Researcher: The target is ribosomal RNA large subunit methyltransferase H from an Oscillospiraceae bacterium, and the binder is a nanobody, numbered sequentially along its chain.

Target sequence: MLKINIIAIGRLSIKYLNDGVNDYIGRIKRFYNINVIELPEVRPQDDSEKSILSSLEQEGIKIRERLEKNKGVVIALAVEGNRTGTEEFAELITGYSLVSSTINFVIGSHLGLSENVKKSADYLLSLSDMTMTHQFARLMLVEQIYRAATIEKGMKYHRG

Starting nanobody: QVQLVETGGGLVQAGGSLRLSCAASGNISGSIIFGWYRQAPGKQRELVAAIANRPARNYADSVQGRFTISRDNAKNAVYLQMNSLTPEDTAVYFCNARQFKRGPPKAYMDYWGQGTQVTVSS

Folding the sequences together gives this model.
Amino acid sequence: MLKINIIAIGRLSIKYLNDGVNDYIGRIKRFYNINVIELPEVRPQDDSEKSILSSLEQEGIKIRERLEKNKGVVIALAVEGNRTGTEEFAELITGYSLVSSTINFVIGSHLGLSENVKKSADYLLSLSDMTMTHQFARLMLVEQIYRAATIEKGMKYHRG
Amino acid sequence: QVQLVETGGGLVQAGGSLRLSCAASGNISGSIIFGWYRQAPGKQRELVAAIANRPARNYADSVQGRFTISRDNAKNAVYLQMNSLTPEDTAVYFCNARQFKRGPPKAYMDYWGQGTQVTVSS
Repeated sequence: MLKINIIAIGRLSIKYLNDGVNDYIGRIKRFYNINVIELPEVRPQDDSEKSILSSLEQEGIKIRERLEKNKGVVIALAVEGNRTGTEEFAELITGYSLVSSTINFVIGSHLGLSENVKKSADYLLSLSDMTMTHQFARLMLVEQIYRAATIEKGMKYHRG
Repeated sequence: QVQLVETGGGLVQAGGSLRLSCAASGNISGSIIFGWYRQAPGKQRELVAAIANRPARNYADSVQGRFTISRDNAKNAVYLQMNSLTPEDTAVYFCNARQFKRGPPKAYMDYWGQGTQVTVSS
């Protein structure tokens, strides 16, 4: 059974997003061994670029520590990442299962991810050209993972 | 379009080593899984090893611990180090690139090299 880790910065503070993510996690468990790993956000001291990059690098250290404990494929979510359609995303998961039984998705805060984390990834993924909150992006990601699982199994959740 | 050219095959005695090289050219941008496959006479082509961009890789059970796949992104090259070879490793070895793309008909395209013969004598 494929293992999927979602390594995310910050917790879901918005109840309906948290409930939605948990619902999809529950559905995914029939197909994949899925885990969510929440790491603390590091708030910048101020709005300067230096302060933001320092906070991202501190978060990046913790992310890389968790990736070392969960060796496998690394797919990082980034605005500059590759756009994929639903069928393409399902094939991405299937394709990377050739090289590992573990796929790690990495989601940053609203400030994104450090360059070191993005450079360490096997794939940069962009969920949409539209701007969205990082909490909503987590919900969208788990919905797409579930949808990908149903496509692989020929289930009728995805309608084309 | 991606083109793949294998080199490094040949005749080797059992217990010996060979290193296969695969030079990739063309539109290599994006996320690509490289793989080595082999096909012995009368058998189906089988996956030997696969490698993603960093550094996730996987091996067929029959070659685990003896073969090592690696890639050099600066040279657009993929390698298969084959140690402790046995006559059962005799096959044509093919380099594969699975390039993820957007759009129909599939999320990826598979590209294949011409193959290179590996013969392991007893």

How does it sit?

Modeller: The structures and binding effects here are all computed estimates, not measurements. The nanobody lies along the target's helix spanning Glu88 to Val99. Its CDR3 covers target Glu88 and Glu91, with binder Phe100 against Leu92, Gly95 and Tyr96. CDR1 touches target Tyr96, Val99 and Tyr123, while CDR2 meets the helix end at Leu98 and Val99 and reaches Gly72, Val73 and Asp122. This design is our initial template, the best so far on which each round builds.

Researcher: What does lysine in place of Arg54 do to binding?

Modeller: It leaves predicted binding about unchanged. Arginine hydrogen-bonds to the backbone of target Lys119 and, through its own backbone, to Asp122. Lysine loses those bonds but rests against Ser120 and Asp122, and small gains elsewhere may compensate. The template keeps arginine.

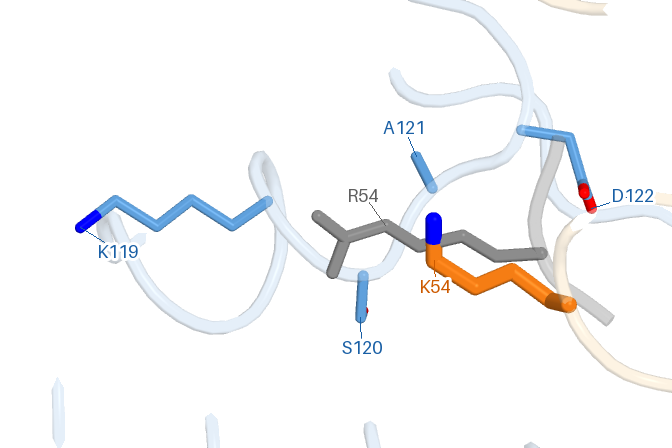
Lysine in place of Arg54 near target Lys119, Ser120 and Asp122, with the old side chain gray, the new one orange and target residues blue. Each close-up shows one of several predicted models, with close polar atoms joined by dashes; the text counts only contacts that most of the models share.

Researcher: Does arginine in place of Ala52, with isoleucine in place of Phe100, compromise recognition?

Modeller: Yes, predicted recognition suffers. Ala52 grazes target Tyr96, Val99 and Asp122, and Phe100 lies against the helix, but the variant has no reliable placement. Crowding by arginine or loss of the aromatic ring could be responsible.

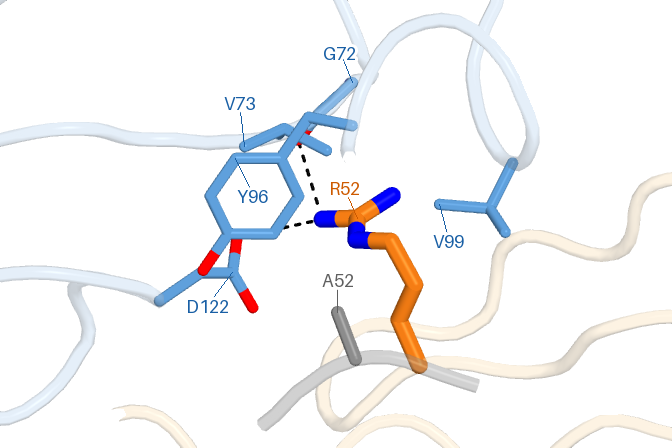
Arginine in place of Ala52, with target Tyr96, Val99 and Asp122.

Researcher: How does isoleucine in place of Ala56, with serine in place of Arg57, compare with the template?

Modeller: It outperforms it in predicted affinity, and both substitutions enter the template. Alanine sits against target Gly72 and Val73, whereas isoleucine lightly brushes a wider patch including Val99. Position 57 only skims Val99 either way. Binder Ala50 gains contact with target Leu98, and binder Arg102 leaves the like-charged target Arg83. That resettling may help, but neither substitution can be credited alone.

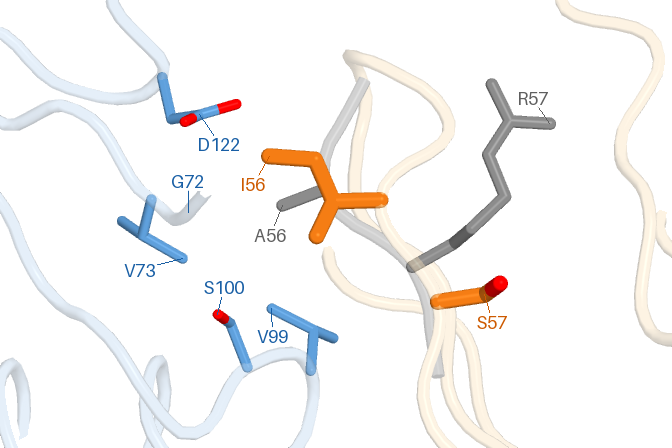
Isoleucine in place of Ala56 and serine in place of Arg57, with target Gly72, Val73 and Val99.

Researcher: Would lysine in place of Phe100 hurt how the binder sticks?

Modeller: Yes, it's predicted to hurt badly. In this template the ring nestles against target Leu92, Tyr96 and Tyr123, while the lysine variant finds no dependable pose. That hydrophobic patch probably accommodates a charge poorly.

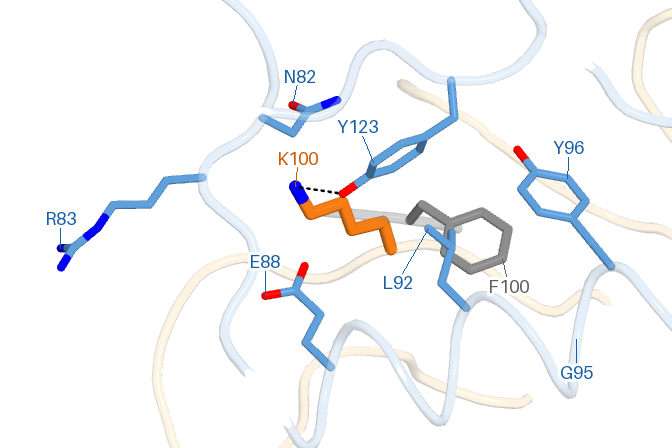
Lysine in place of Phe100, with target Leu92, Tyr96 and Tyr123.

Researcher: Is glycine in place of Ser57, with glutamate in place of Phe100, an upgrade?

Modeller: No, it's a large predicted downgrade. Glycine skims target Val99 as serine does. Glutamate hydrogen-bonds to target Tyr123 but gives up the ring's contacts with Leu92 and Tyr96. Lost hydrophobic packing would fit the lysine result, though glycine's flexibility may contribute.

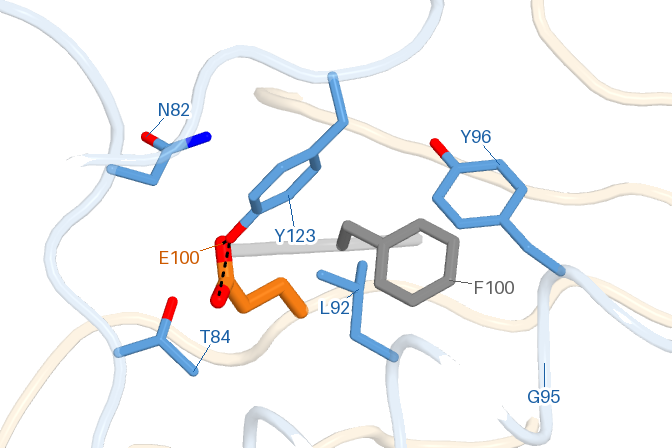
Glutamate in place of Phe100, with target Leu92, Tyr96 and Tyr123.

Researcher: Explain what tyrosine in place of Ala50 does.

Modeller: It severely impairs predicted binding. Alanine's methyl group sits against target Leu98, and with tyrosine the complex cannot be placed with confidence. There is presumably too little room for a ring.

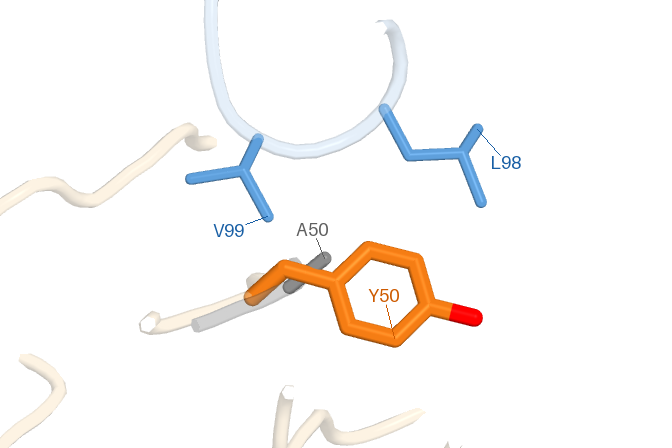
Tyrosine in place of Ala50, with target Leu98 and Val99.

Researcher: Does glutamate in place of Arg102 compromise recognition?

Modeller: No, predicted recognition improves, and glutamate joins the template. Both side chains lie against target Asn82. Elsewhere, binder Arg98 gains contact with target Leu98 and binder Lys106 with target Arg83, while Ala107 loosens from target Glu88. A negative charge may better suit the neighbourhood of Arg83, although no salt bridge to it appears.

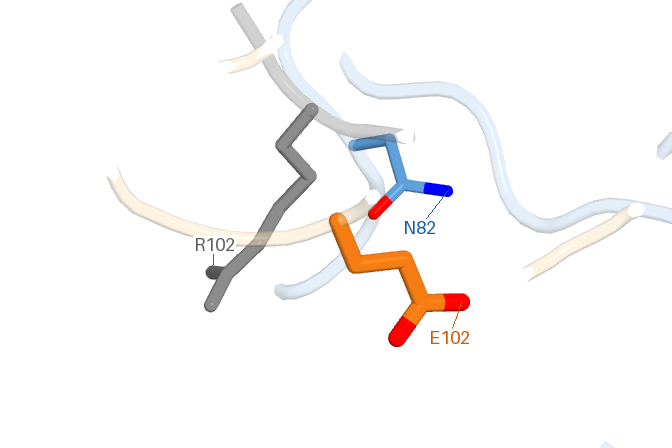
Glutamate in place of Arg102, with target Asn82.

Researcher: How does tryptophan in place of Asn58 compare in affinity?

Modeller: It is predicted to fall far short of the template. Asparagine hydrogen-bonds to the backbone of target Leu98 and touches Val99. Tryptophan loses that bond and lies against Gly95, Tyr96 and Val99 in a shifted pose, with binder Ser31, Ile33 and Ala50 all losing contacts. The bulky ring seems to displace a better arrangement.

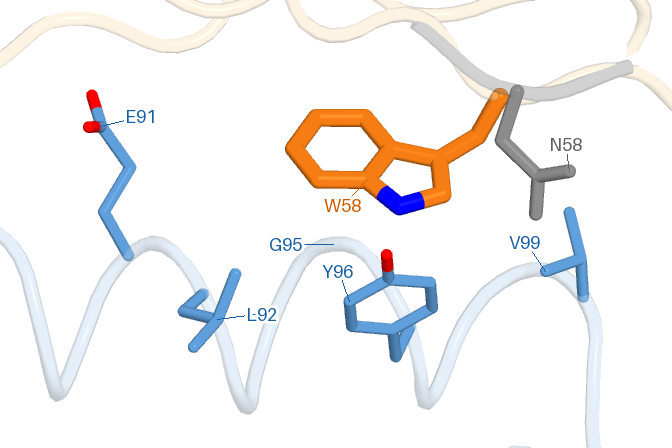
Tryptophan in place of Asn58 near target Gly95, Tyr96 and Val99, with the old binder overlaid on the new pose.

Researcher: Would leucine in place of Ala107 hurt?

Modeller: Yes, it's expected to weaken binding. Alanine just grazes target Glu88, while leucine presses against Glu88 and Glu91. The extra contact may be unhelpful because it puts a greasy side chain against carboxylates that prefer water or polar partners.

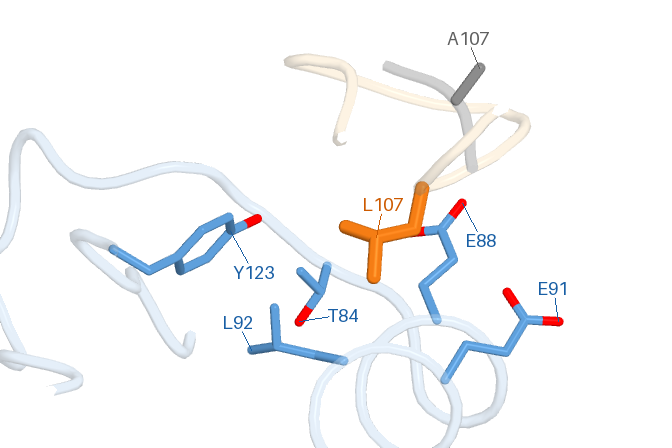
Leucine in place of Ala107, with target Glu88 and Glu91.

Researcher: Is threonine in place of Lys106 an upgrade?

Modeller: Yes, it's a predicted upgrade, and the template takes it. Lysine lies against target Asn82 and Arg83, putting two positive charges close together. Threonine hydrogen-bonds to the Arg83 backbone and to Glu88, so it plausibly trades repulsion for well-placed polar contacts.

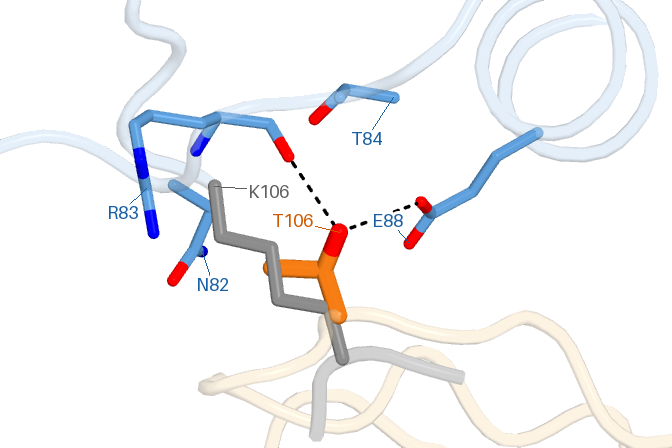
Threonine in place of Lys106, with target Asn82, Arg83 and Glu88.

Researcher: What do aspartate in place of Ile32 and lysine in place of Gly103 do together?

Modeller: They impair predicted binding. Neither original residue contacts the target consistently. Aspartate brushes target Tyr96 and Tyr123, and lysine brushes Glu88. Despite some gains elsewhere, binder Thr106 loses its bond to the target's Arg83 backbone, and Ser31 and Arg98 lose contacts. Either substitution might be unsettling the loops.

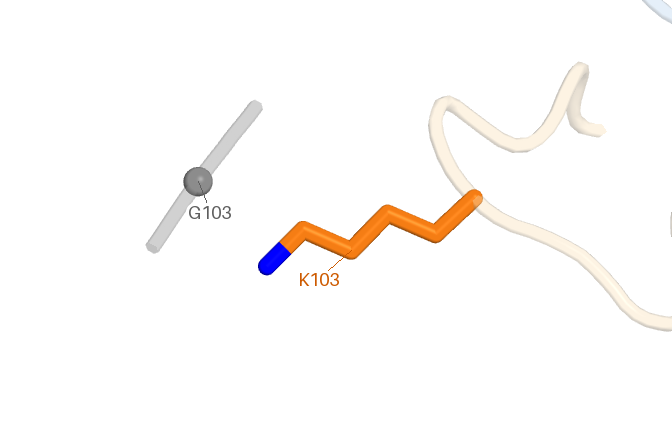
Lysine in place of Gly103, with the old binder overlaid on the new pose and no target residue close enough to draw.

Researcher: Does threonine in place of Ala52 compromise recognition?

Modeller: Yes, predicted recognition declines. Both residues touch target Val99, but binder Thr106 loses its bond to target Glu88. The branched side chain may nudge the binder out of position, and a tight space would also fit the earlier pair containing arginine here.

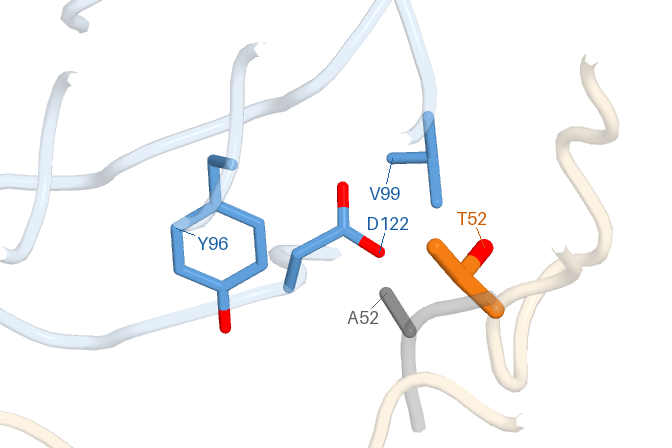
Threonine in place of Ala52, with target Tyr96, Val99 and Asp122.

Researcher: How does aspartate in place of Ile32, on its own, compare with the template?

Modeller: It falls well short in predicted affinity. Neither residue keeps a lasting contact with the target, and binder Thr106 loses its bond to target Glu88. The contacts don't explain so large a drop. Isoleucine may support the nanobody's own loops.

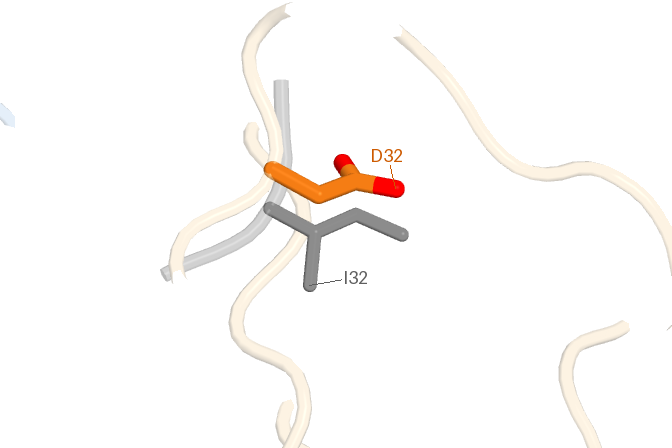
Aspartate in place of Ile32, with no target residue close enough to draw.

Researcher: Would aspartate in place of Pro104 hurt?

Modeller: Yes, it's predicted to hurt a great deal. Proline makes no sustained target contact, while aspartate grazes the like-charged target Glu88. Binder Thr106 loses its bond to the target's Arg83 backbone, and Phe100 trades target Glu91 for Tyr96. Proline's rigidity probably helps shape CDR3, and repulsion may add to the cost.

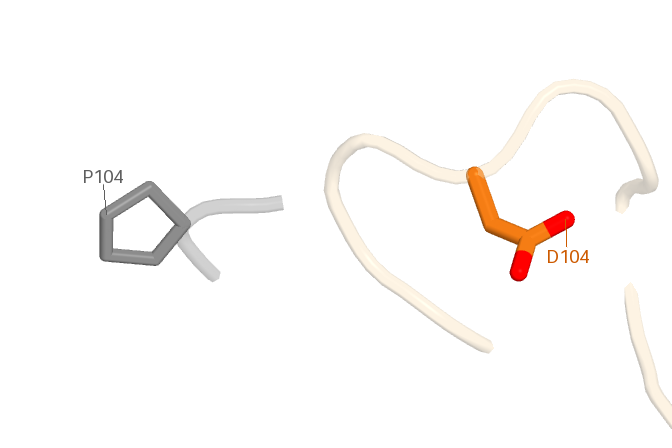
Aspartate in place of Pro104, with the old binder overlaid on the new pose and no target residue close enough to draw.

Researcher: Is threonine in place of Glu102, with proline in place of Thr106, an upgrade?

Modeller: No, it's a predicted downgrade. Position 102 still touches target Asn82, but proline only skims Glu88, without Thr106's hydrogen bonds. Binder Arg98 also loses its salt bridge to target Glu91. Those polar losses are a plausible cause, though the two substitutions can't be separated.

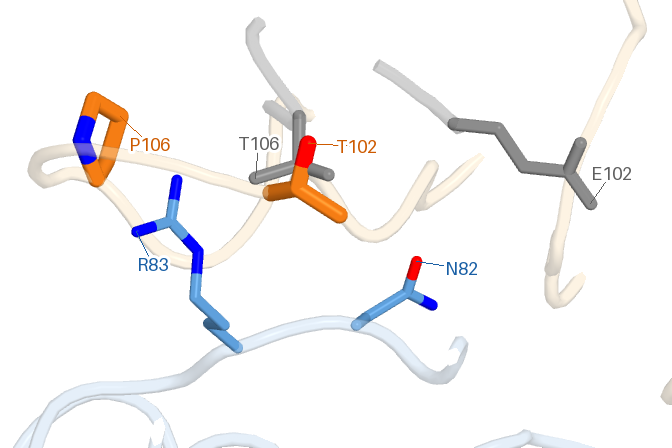
Threonine in place of Glu102 and proline in place of Thr106 near target Asn82 and Arg83, with the old binder overlaid on the new pose.

Researcher: What does phenylalanine in place of Tyr108 do?

Modeller: Predicted binding stays much the same. Both rings lie against target Glu91, so the hydroxyl seems dispensable. The binder's backbone at 107 and 108 gains hydrogen bonds to target Glu88 without clear benefit, and the template keeps tyrosine.

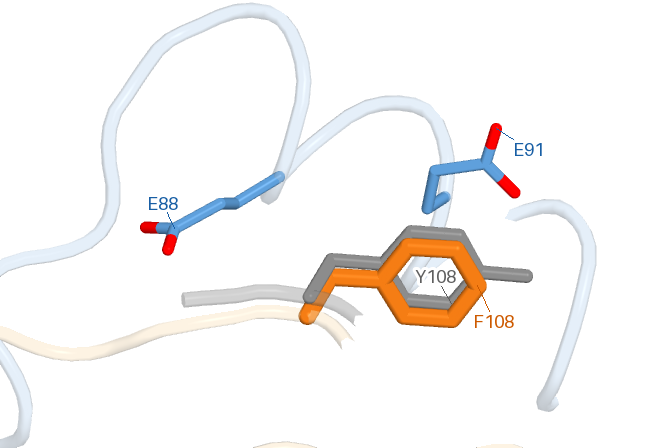
Phenylalanine in place of Tyr108, with target Glu88 and Glu91.

Researcher: Which design comes out best overall?

Modeller: The one carrying Ile56, Ser57, Glu102 and Thr106. It is predicted to bind far better than the start, with a confidently modelled interface.

Final nanobody: QVQLVETGGGLVQAGGSLRLSCAASGNISGSIIFGWYRQAPGKQRELVAAIANRPISNYADSVQGRFTISRDNAKNAVYLQMNSLTPEDTAVYFCNARQFKEGPPTAYMDYWGQGTQVTVSS

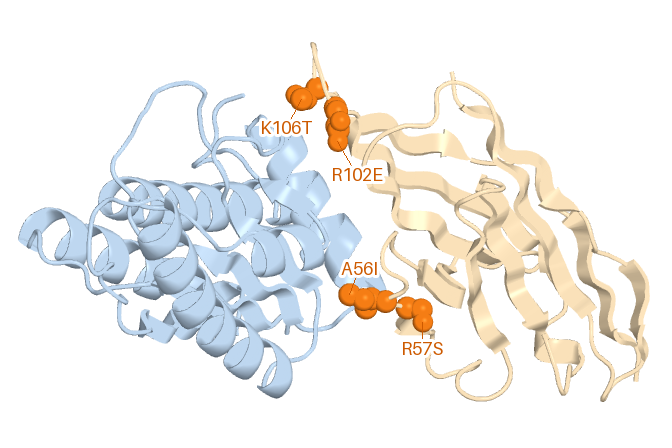
The whole final complex, with the target pale blue, the binder pale orange and side chains that differ from the start as orange spheres.

Researcher: So what does this target want from a binder?

Modeller: The predictions favor hydrophobic cover along its helix, with polar contacts at either end. Binder Phe100 lies over target Leu92 and the neighbouring glutamates, Ile33 meets Gly95 and Tyr96, and Leu47 meets Leu98. Small alanines at 50 and 52 fit against target Leu98 and Val99, while Ile56, introduced alongside Ser57, covers Gly72, Val73 and Val99.

At one end, binder Asn58 bonds to the target's Leu98 backbone and Arg54 pairs with Asp122, though lysine did about as well at 54 in the starting design. Toward the other, binder Arg98 pairs with target Glu91, and a ring at 108 rests on that glutamate. Near target Asn82 and Arg83, the predictions prefer glutamate at 102 and a small hydrogen-bonding threonine at 106 to positive side chains.

They argue against charge at binder position 100, added bulk at 50, 52 or 58, and leucine at 107 against the target's glutamates. They also favor keeping binder Ile32 and Pro104, where aspartate is costly even though neither residue holds the target directly.